# Reading the interface of a nanobody designed against a STAS protein

The target was a STAS domain-containing protein from Streptomyces.

Target sequence: MTIEPSAGPDELLLSLAGDLDYETADEALASVRRTLEERAGLGVLRLDCRKLDLVDSMGLSVLLQIHRLAGRSGMGFHLDNPSPTLVRLLEITGTYEHLTSPGDGNHP

Starting nanobody, numbered sequentially rather than by an antibody scheme: QLQLVESGGGLVQAGGSLRLSCTASGRTYYMGWFRQGPGKEREFVASISSSGGSTYYADSVKGRFTISRDNAKNTLYLQMNSLKSEDTAVYYCAKSRGSIIIFVNGAPVNNQVWGKGTRVTVSS

This is the structural model for those sequences.
């Protein structure tokens, strides 16, 4: 079964496909910020990375900023389905555990 | 600004096949197909990475449709097999301004450049 992410009743599912880099960073952040504003009041953001092809250092900065935006919105955060290449980047940069934690929205 | 020209739509019987093409001018990154059926909102059908190595399909078309691209011709394809009456729609080619597409609950939300569409009618 190809896992098709679906949102639970308290979840917002974001999926990223393609390249997350210097050329795409502003559009990605603008789209995420707008989405979080429109969908306020949800408890969890799930970021599905199954279709990310390329993430460079600017792309990593975008992922970190999305995590921060979720926390500022009071949402937990989950990074789902990172590619082996993305996992390696996160591990090399020491950001894997940060991005796989609930973030600032980790409230009881 | 960027232009996308779809072709290949038409009338086809249920169970039949049709191949859509979309020729792009200018630089292309992630590309996709969307459709709008009668009385419905535009919905995602399929997308493909700039290299062609990654594809994604809506559940309703998985196993029946195949997206592909020929970067030498700057052309996107959608092979549609086992067509059903619910596949009747205007099909739109789309590209992102850059090489990223963002989906919210399965629907793309970032800036897309759209073609004018090609009509597919599936008769029973």
């Amino acid at each position: 079964m190809t896992i098709e992410p679906s949102a639970g009743p308290d979840e917002l599912l974001l999926s990223l496909a393609g390249d997350l880099d210097y050329e795409t960073a502003d559009e990605a952040l603008a789209s995420v910020r707008r989405t979080l504003e429109e969908r306020a009041g949800l408890g969890v953001l799930r970021l599905d990375c199954r279709k990310l092809d390329l993430v460079d250092s600017m792309g990593l900065s975008v992922l970190l900023q999305i995590h921060r935006l979720a926390g500022r919105s009071g949402m937990g955060f989950h990074l789902d389905n990172p590619s082996p290449t993305l996992v390696r980047l996160l591990e090399i940069t020491g950001t894997y555990e940060h991005l796989t934690s609930p973030g600032d929205g980790n409230h009881p | 600004q960027l232009q996308l020209v779809e072709s290949g739509g038409g009338l086809v019987q249920a169970g039949g096949s049709l191949r859509l093409s979309c020729t792009a001018s200018g630089r292309t990154y992630y590309m996709g197909w969307f459709r709008q059926g009668p009385g419905k909102e535009r919905e995602f059908v399929a997308s493909i990475s700039s290299s062609g190595g990654s594809t994604y399909y809506a559940d309703s078309v998985k196993g029946r449709f195949t997206i592909s691209r020929d970067n030498a011709k700057n052309t996107l394809y959608l092979q549609m097999n086992s067509l059903k009456s619910e596949d009747t729609a205007v099909y739109y080619c789309a590209k992102s301004r850059g090489s990223i597409i963002i989906f919210v609950n399965g629907a793309p939300v970032n800036n897309q450049v759209w073609g004018k569409g090609t009509r597919v009618t599936v008769s029973s």

All structures and outcomes here were computed from predictions of the binding interface, not measured.

## 1. R27→H, Y29→H, N105→L

The binder's R27 and Y29, in CDR1, had no lasting contact with the target, while N105 in CDR3 hydrogen-bonded to the backbone of target L13. The mutant scored below the starting design and could not be placed reliably. Losing the asparagine was a plausible cause, though the CDR1 substitutions could have contributed.

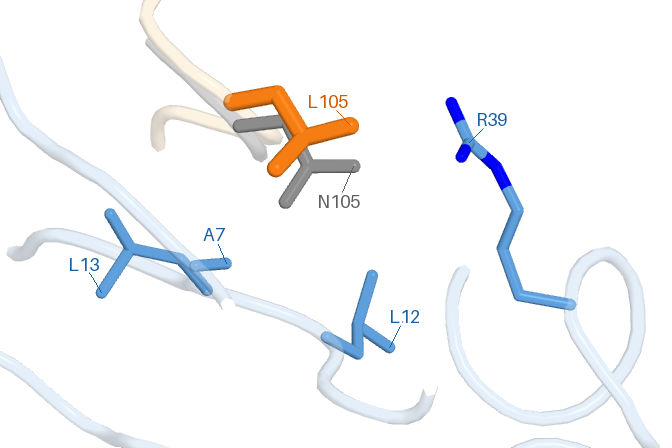
N105→L, with the old side chain gray, the new one orange, and target A7, L12, L13 and R39 blue. The close-ups each come from a single predicted structure, whose polar contacts are dashed; the discussion ignores those that don't recur across predictions.

## 2. Y56→Q, S99→T, N105→V

Binder Y56, by CDR2, lay against target E4 and K51 and hydrogen-bonded to E4. In CDR3, S99 bonded to target D19 and N105 to target L13. This mutant came out behind the start in the prediction. With no trustworthy pose and several contacting residues replaced together, the cause remained unclear.

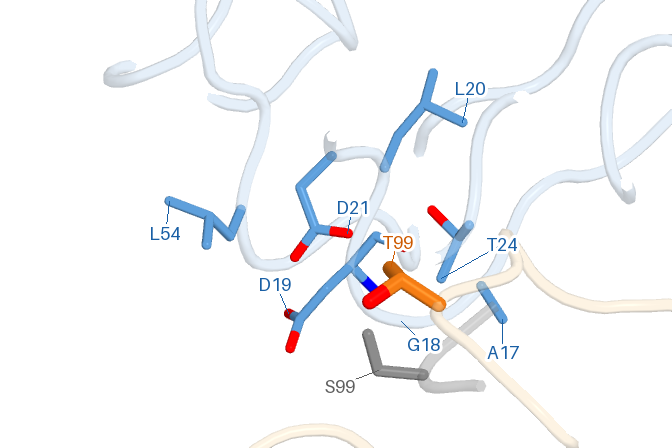
S99→T, laid onto the earlier pose, near target G18, D19, L20 and T24.

## 3. S99→N, F103→T, N110→R

Within CDR3, S99 bonded to target D19, F103 paired backbones with target S15 and rested against it, and N110 touched target E27. The mutant scored level with the start, which was kept. Both backbone pairings survived, suggesting that they depended little on these side chains. The new R110 sat near the similarly charged target R34.

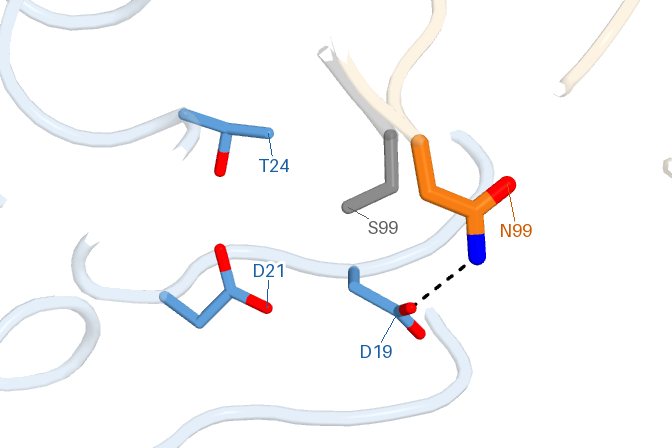
S99→N beside target D19, D21 and T24.

## 4. G98→S, I101→V, N111→F

Binder G98 had no regular partner, I101 paired backbones with target strand residue A17, and N111 only grazed target E27. The modelled interface improved, and this mutant became the running best.

S98 hydrogen-bonded to E27 on the target helix, V101 kept the backbone pairing, and F111 made no persistent contact, while S99 lost a bond to target D19. Offering a hydroxyl to the glutamate may have helped, but no substitution was tested alone.

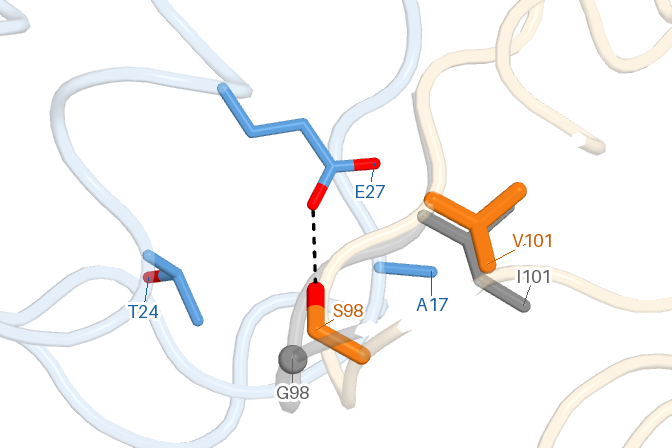
I101→V and G98→S with target A17, T24 and E27.

## 5. G53→M, I102→S, N105→E

G53 in CDR2 had no steady partner, I102 nestled among target L16, A28 and S31, and N105 bonded to the backbone of target L13. The modelled interface deteriorated sharply, and no dependable pose emerged. Serine probably suited the largely nonpolar space between strand and helix poorly, although the other substitutions may have shared the blame.

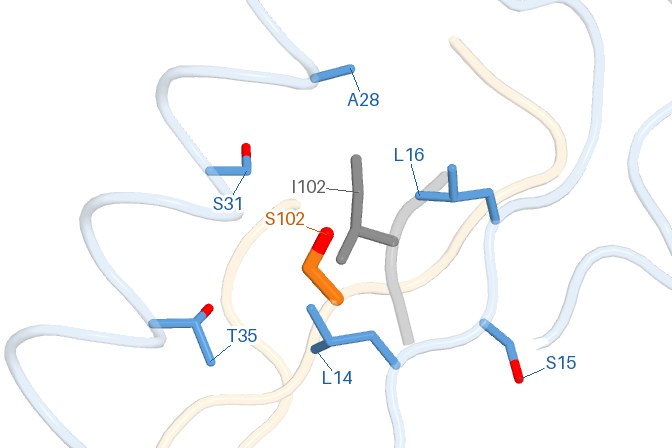
I102→S, laid onto the earlier pose, among target L14, L16, A28 and S31.

## 6. S99→A

In the running best, S99 only brushed target A17, G18, D19 and T24. Alanine made essentially no difference to the prediction, so serine stayed. A99 paired backbones with target D19, suggesting that the hydroxyl was dispensable. Binder S98 also traded its hydrogen bond to target E27 for simple contact.

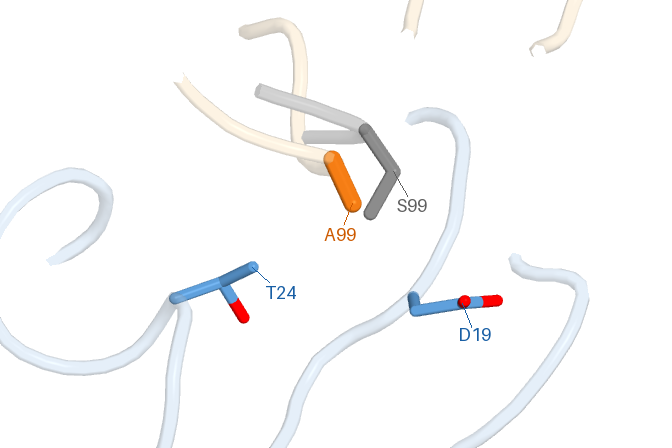
S99→A next to target D19 and T24.

## 7. Y56→F, V101→I, N110→D

Binder Y56 hydrogen-bonded to target E4, V101 paired with target A17, and N110 now bonded to target E27. The mutant scored below the running best.

F56 still touched target K51 but lost E4, and I101 kept its backbone pairing. D110 bonded to target S31 but brought a negative charge near E27, which also lost its bond from binder S98. Repulsion and the missing tyrosine hydroxyl were both plausible causes.

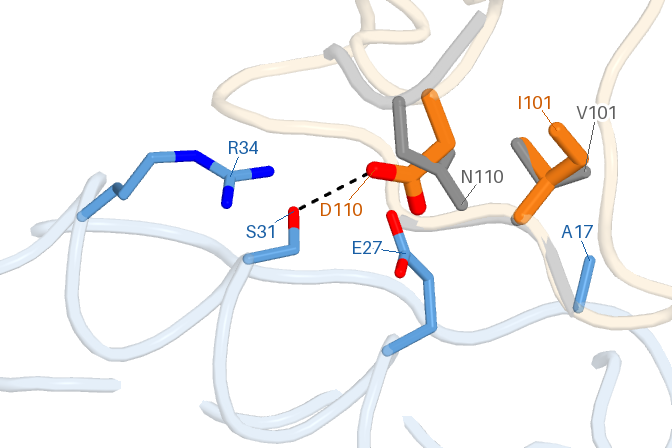
V101→I and N110→D with target A17, E27, S31 and R34.

## 8. S50→W, G52→D

Neither of these CDR2 residues touched the target consistently. The mutant came out ahead in the prediction, and both substitutions were carried forward. The new side chains found no lasting partners either, although binder S99 regained a hydrogen bond to target D19. Direct contacts did not explain the gain; an effect on loop shape was possible.

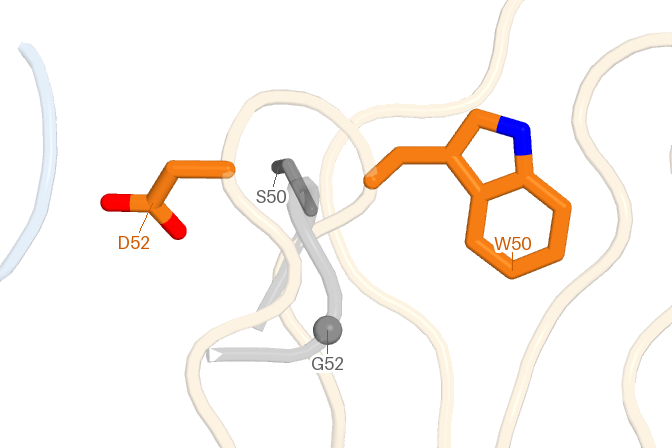
S50→W and G52→D, with no target residue near enough to draw.

## 9. T55→V, S99→N, I102→L

T55 in CDR2 lacked a stable contact, S99 bonded to target D19, and I102 sat against target L16, A28 and S31. The result was about even, leaving the running best unchanged. N99 kept the bonds to D19, while L102 touched target L14, L16, S31 and V32. A similarly sized hydrophobic residue apparently filled that space adequately.

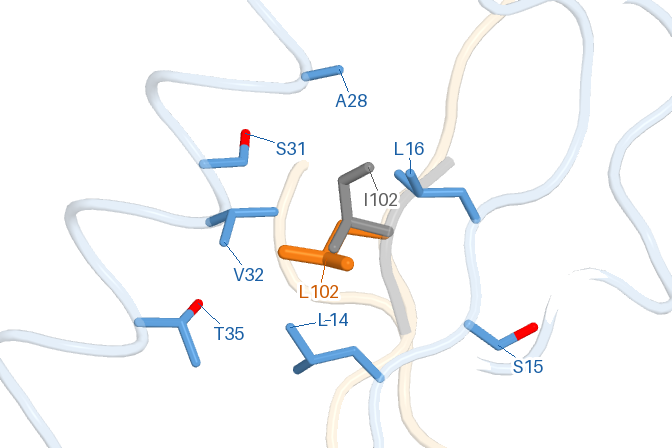
I102→L among target L14, L16, A28, S31 and V32.

## 10. S99→R

Binder S99 touched and hydrogen-bonded to D19 in the target's acidic loop. Arginine scored about the same and was not kept. It formed salt bridges with target D19, D21 and E23, while binder S98 lost its bond to target E27. That loss, or the cost of ordering a long side chain, may have offset the attraction.

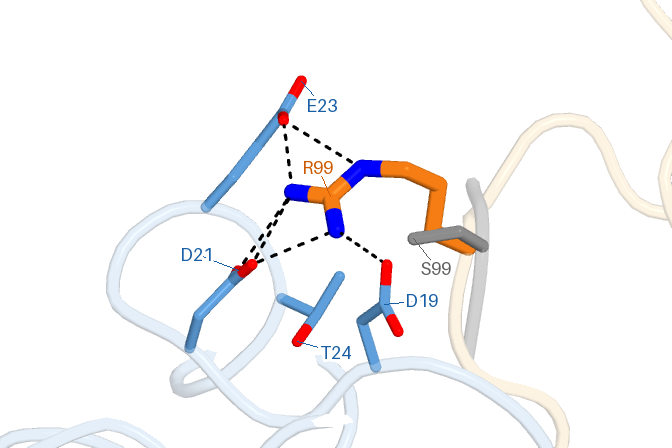
S99→R with target D19, D21, E23 and T24.

## 11. F103→R

Binder F103 paired backbones with target S15 and lay over S15 and A17. The mutant scored above the running best and replaced it.

R103 kept only the backbone pairing. Binder V101 gained contact with target A17 as Y30 lost it, and I102 no longer touched target S31. Arginine may have suited this acidic target better than phenylalanine, but no salt bridge appeared to confirm that reading.

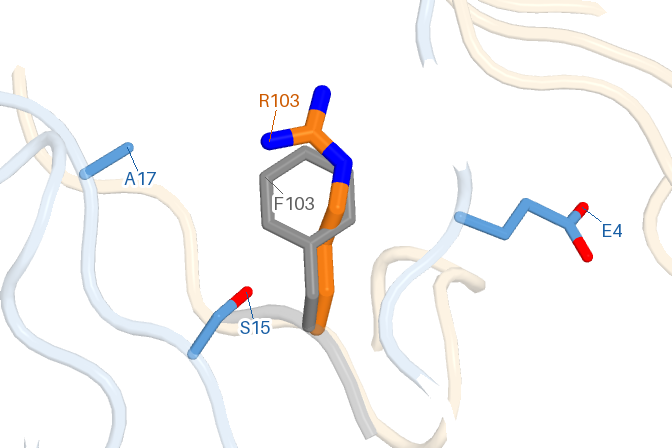
F103→R near target E4, S15 and A17.

## 12. Y30→A, V101→L, I102→P

Y30 in CDR1 bonded to the backbone of target G18, V101 paired with target A17, and I102 contacted target L16 and A28. This mutant fell far behind in the prediction.

The pose shifted: A30 had no lasting partner, P102 met target L14, S31 and T35, and binder L101 and S99 paired with target S15 and A17, respectively. Proline lacks a backbone NH and fits strands poorly, so it may have driven this slip in register.

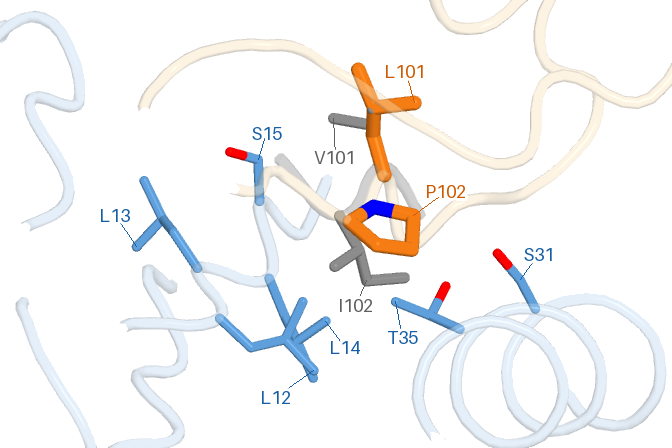
I102→P and V101→L near target L14, S15, S31 and T35, with the old binder laid onto the new pose.

## 13. T55→Y, S99→N

Binder T55 had no regular partner, while S99 bonded to target D19. The modelled interface held steady, and neither substitution was adopted. Y55 found no lasting contact and N99 preserved the bonds to D19, again suggesting that asparagine could stand in for serine.

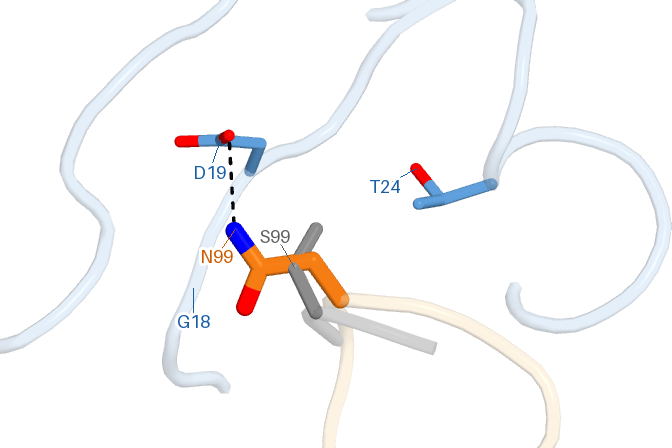
S99→N beside target G18, D19 and T24.

## 14. I100→H, N110→H

Binder I100 rested against target L20 and T24, where loop meets helix, and N110 bonded to target E27. The mutant scored far below the running best. In a shifted pose, H100 lay against target D19 and bonded to D21, while E27 lost its bonds from binder positions 98 and 110. Losing a hydrophobic anchor probably mattered, though N110→H could also have hurt.

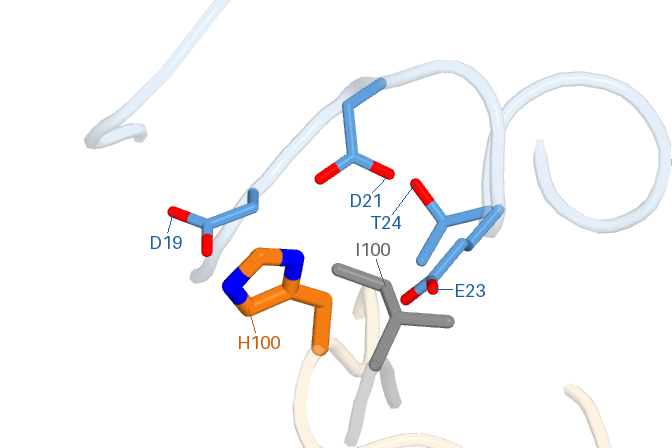
I100→H near target D19, D21, E23 and T24, with the old binder laid onto the new pose.

## 15. S99→V, I100→H

Binder S99 engaged target D19, and I100 leaned on target L20 and T24. The prediction put this mutant far behind. H100 made extensive contacts, including hydrogen bonds to target A17, D19 and T24, but the pose moved and binder V101 paired with target S15 instead of A17. The new contacts apparently could not make up for the displaced strand.

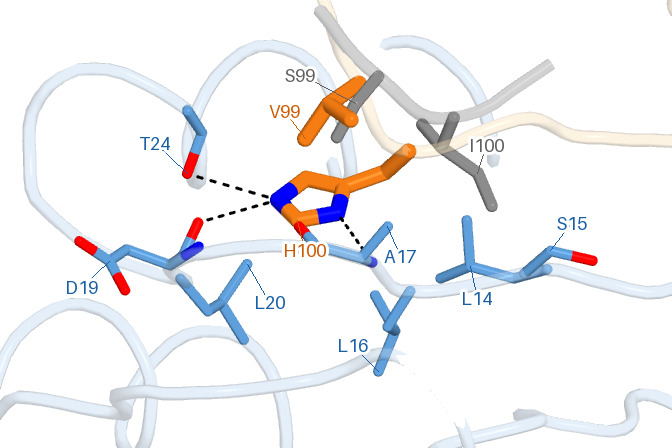
I100→H and S99→V near target L16, A17, D19, L20 and T24, with the old binder laid onto the new pose.

## 16. S99→D

Binder S99 sat against target D19, hydrogen-bonded to it. With aspartate there, the modelled interface deteriorated greatly. The backbone pairing survived, but the carboxylates were close together, and binder S98 and N110 lost their bonds to target E27. Since alanine, arginine and the similarly shaped asparagine had been tolerated, charge repulsion was the likeliest reason.

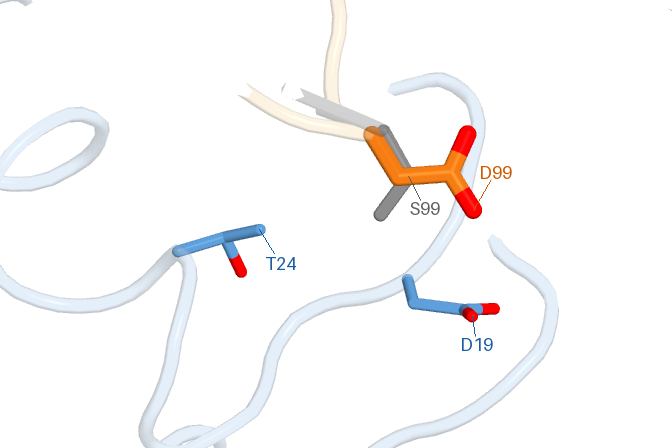
S99→D next to target D19 and T24.

## 17. I100→L, I102→P, N105→Y

Binder I100 touched target L20 and T24, I102 touched target L16 and A28, and N105 by now only skimmed target L13. The mutant scored far below the running best, with no reliable placement on the target. Proline in the pairing strand was again a suspect, but its effect was not isolated.

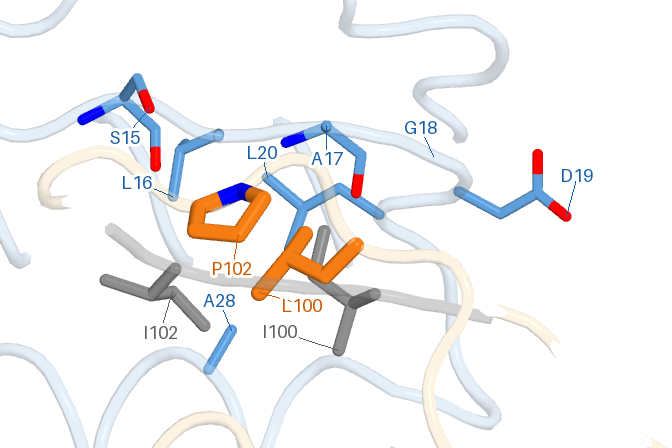
I100→L and I102→P, laid onto the earlier pose, near target L16, A17, L20 and A28.

## 18. I100→L, V104→A, N105→Y

Binder I100 contacted target L20 and T24, V104 lay against target L14, and N105 grazed target L13. This combination came out far behind in the prediction.

L100 touched target D19, T24 and A28 but not L20, and A104 hardly reached target L14. Y105 met target L12 and R39 and bonded to the E11 backbone. Poorer hydrophobic packing at positions 100 and 104 may have outweighed those additions.

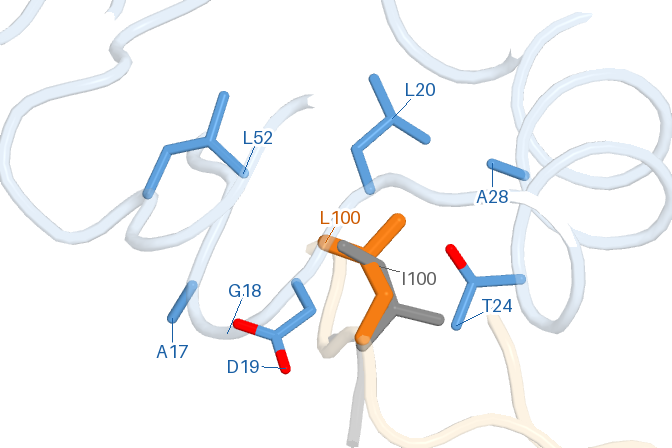
I100→L among target D19, L20, T24 and A28.

## 19. I100→K

Binder I100 supplied nonpolar contact with target L20 and T24. Lysine scored far below it. The binder adopted a different pose, with K100 against target D19 and E23 and salt-bridged to D21. This lone substitution suggested that complementary charge could not replace the isoleucine's fit against L20.

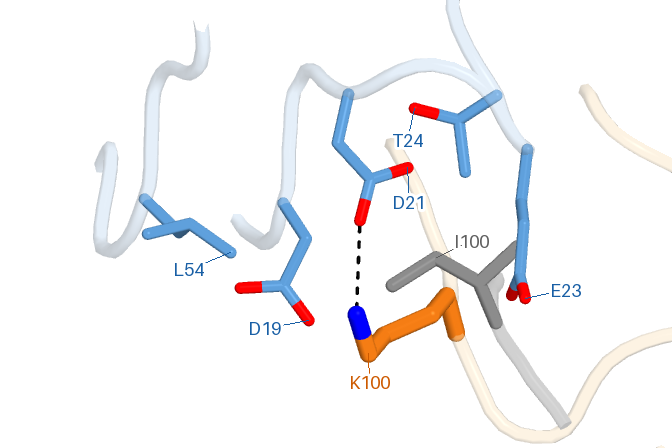
I100→K near target D19, D21, E23 and T24, with the old binder laid onto the new pose.

## What the predictions favored

The overall best was mutant 11, which scored far above the start and had a confidently predicted interface. It carried S50→W, G52→D, G98→S, I101→V, F103→R and N111→F.

Final sequence: QLQLVESGGGLVQAGGSLRLSCTASGRTYYMGWFRQGPGKEREFVASISWSDGSTYYADSVKGRFTISRDNAKNTLYLQMNSLKSEDTAVYYCAKSRSSIVIRVNGAPVNFQVWGKGTRVTVSS

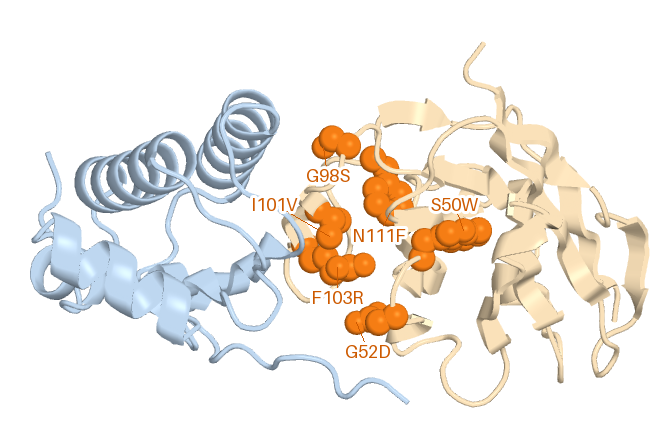
The whole final complex, with the target pale blue, the binder pale orange, and side chains that differ from the start as orange spheres.

The predictions favored a CDR3 running along the target's strand and adjoining loop, with binder positions 99, 101 and 103 pairing backbones with target D19, A17 and S15. The alternating positions called for hydrophobic side chains: isoleucine at 100 against target L20 and T24, isoleucine or leucine at 102 against target L16, and probably valine at 104 against target L14.

Around that core, binder S98, N110 and Q112 offered neutral hydrogen-bond donors to target E27, while Y30 and S54 bonded to target G18 and K51. Arginine was preferred to phenylalanine at 103, position 99 accepted serine, alanine, asparagine or arginine, and W50 with D52 helped as a pair for unclear reasons.

The clearest things to avoid were aspartate at 99 and lysine at 100. Combined substitutions also argued, less directly, against histidine or leucine at 100, proline or serine at 102, aspartate at 110, and replacing N105. Keeping the strand in register and its hydrophobic contacts intact appeared to matter more for predicted binding than adding salt bridges.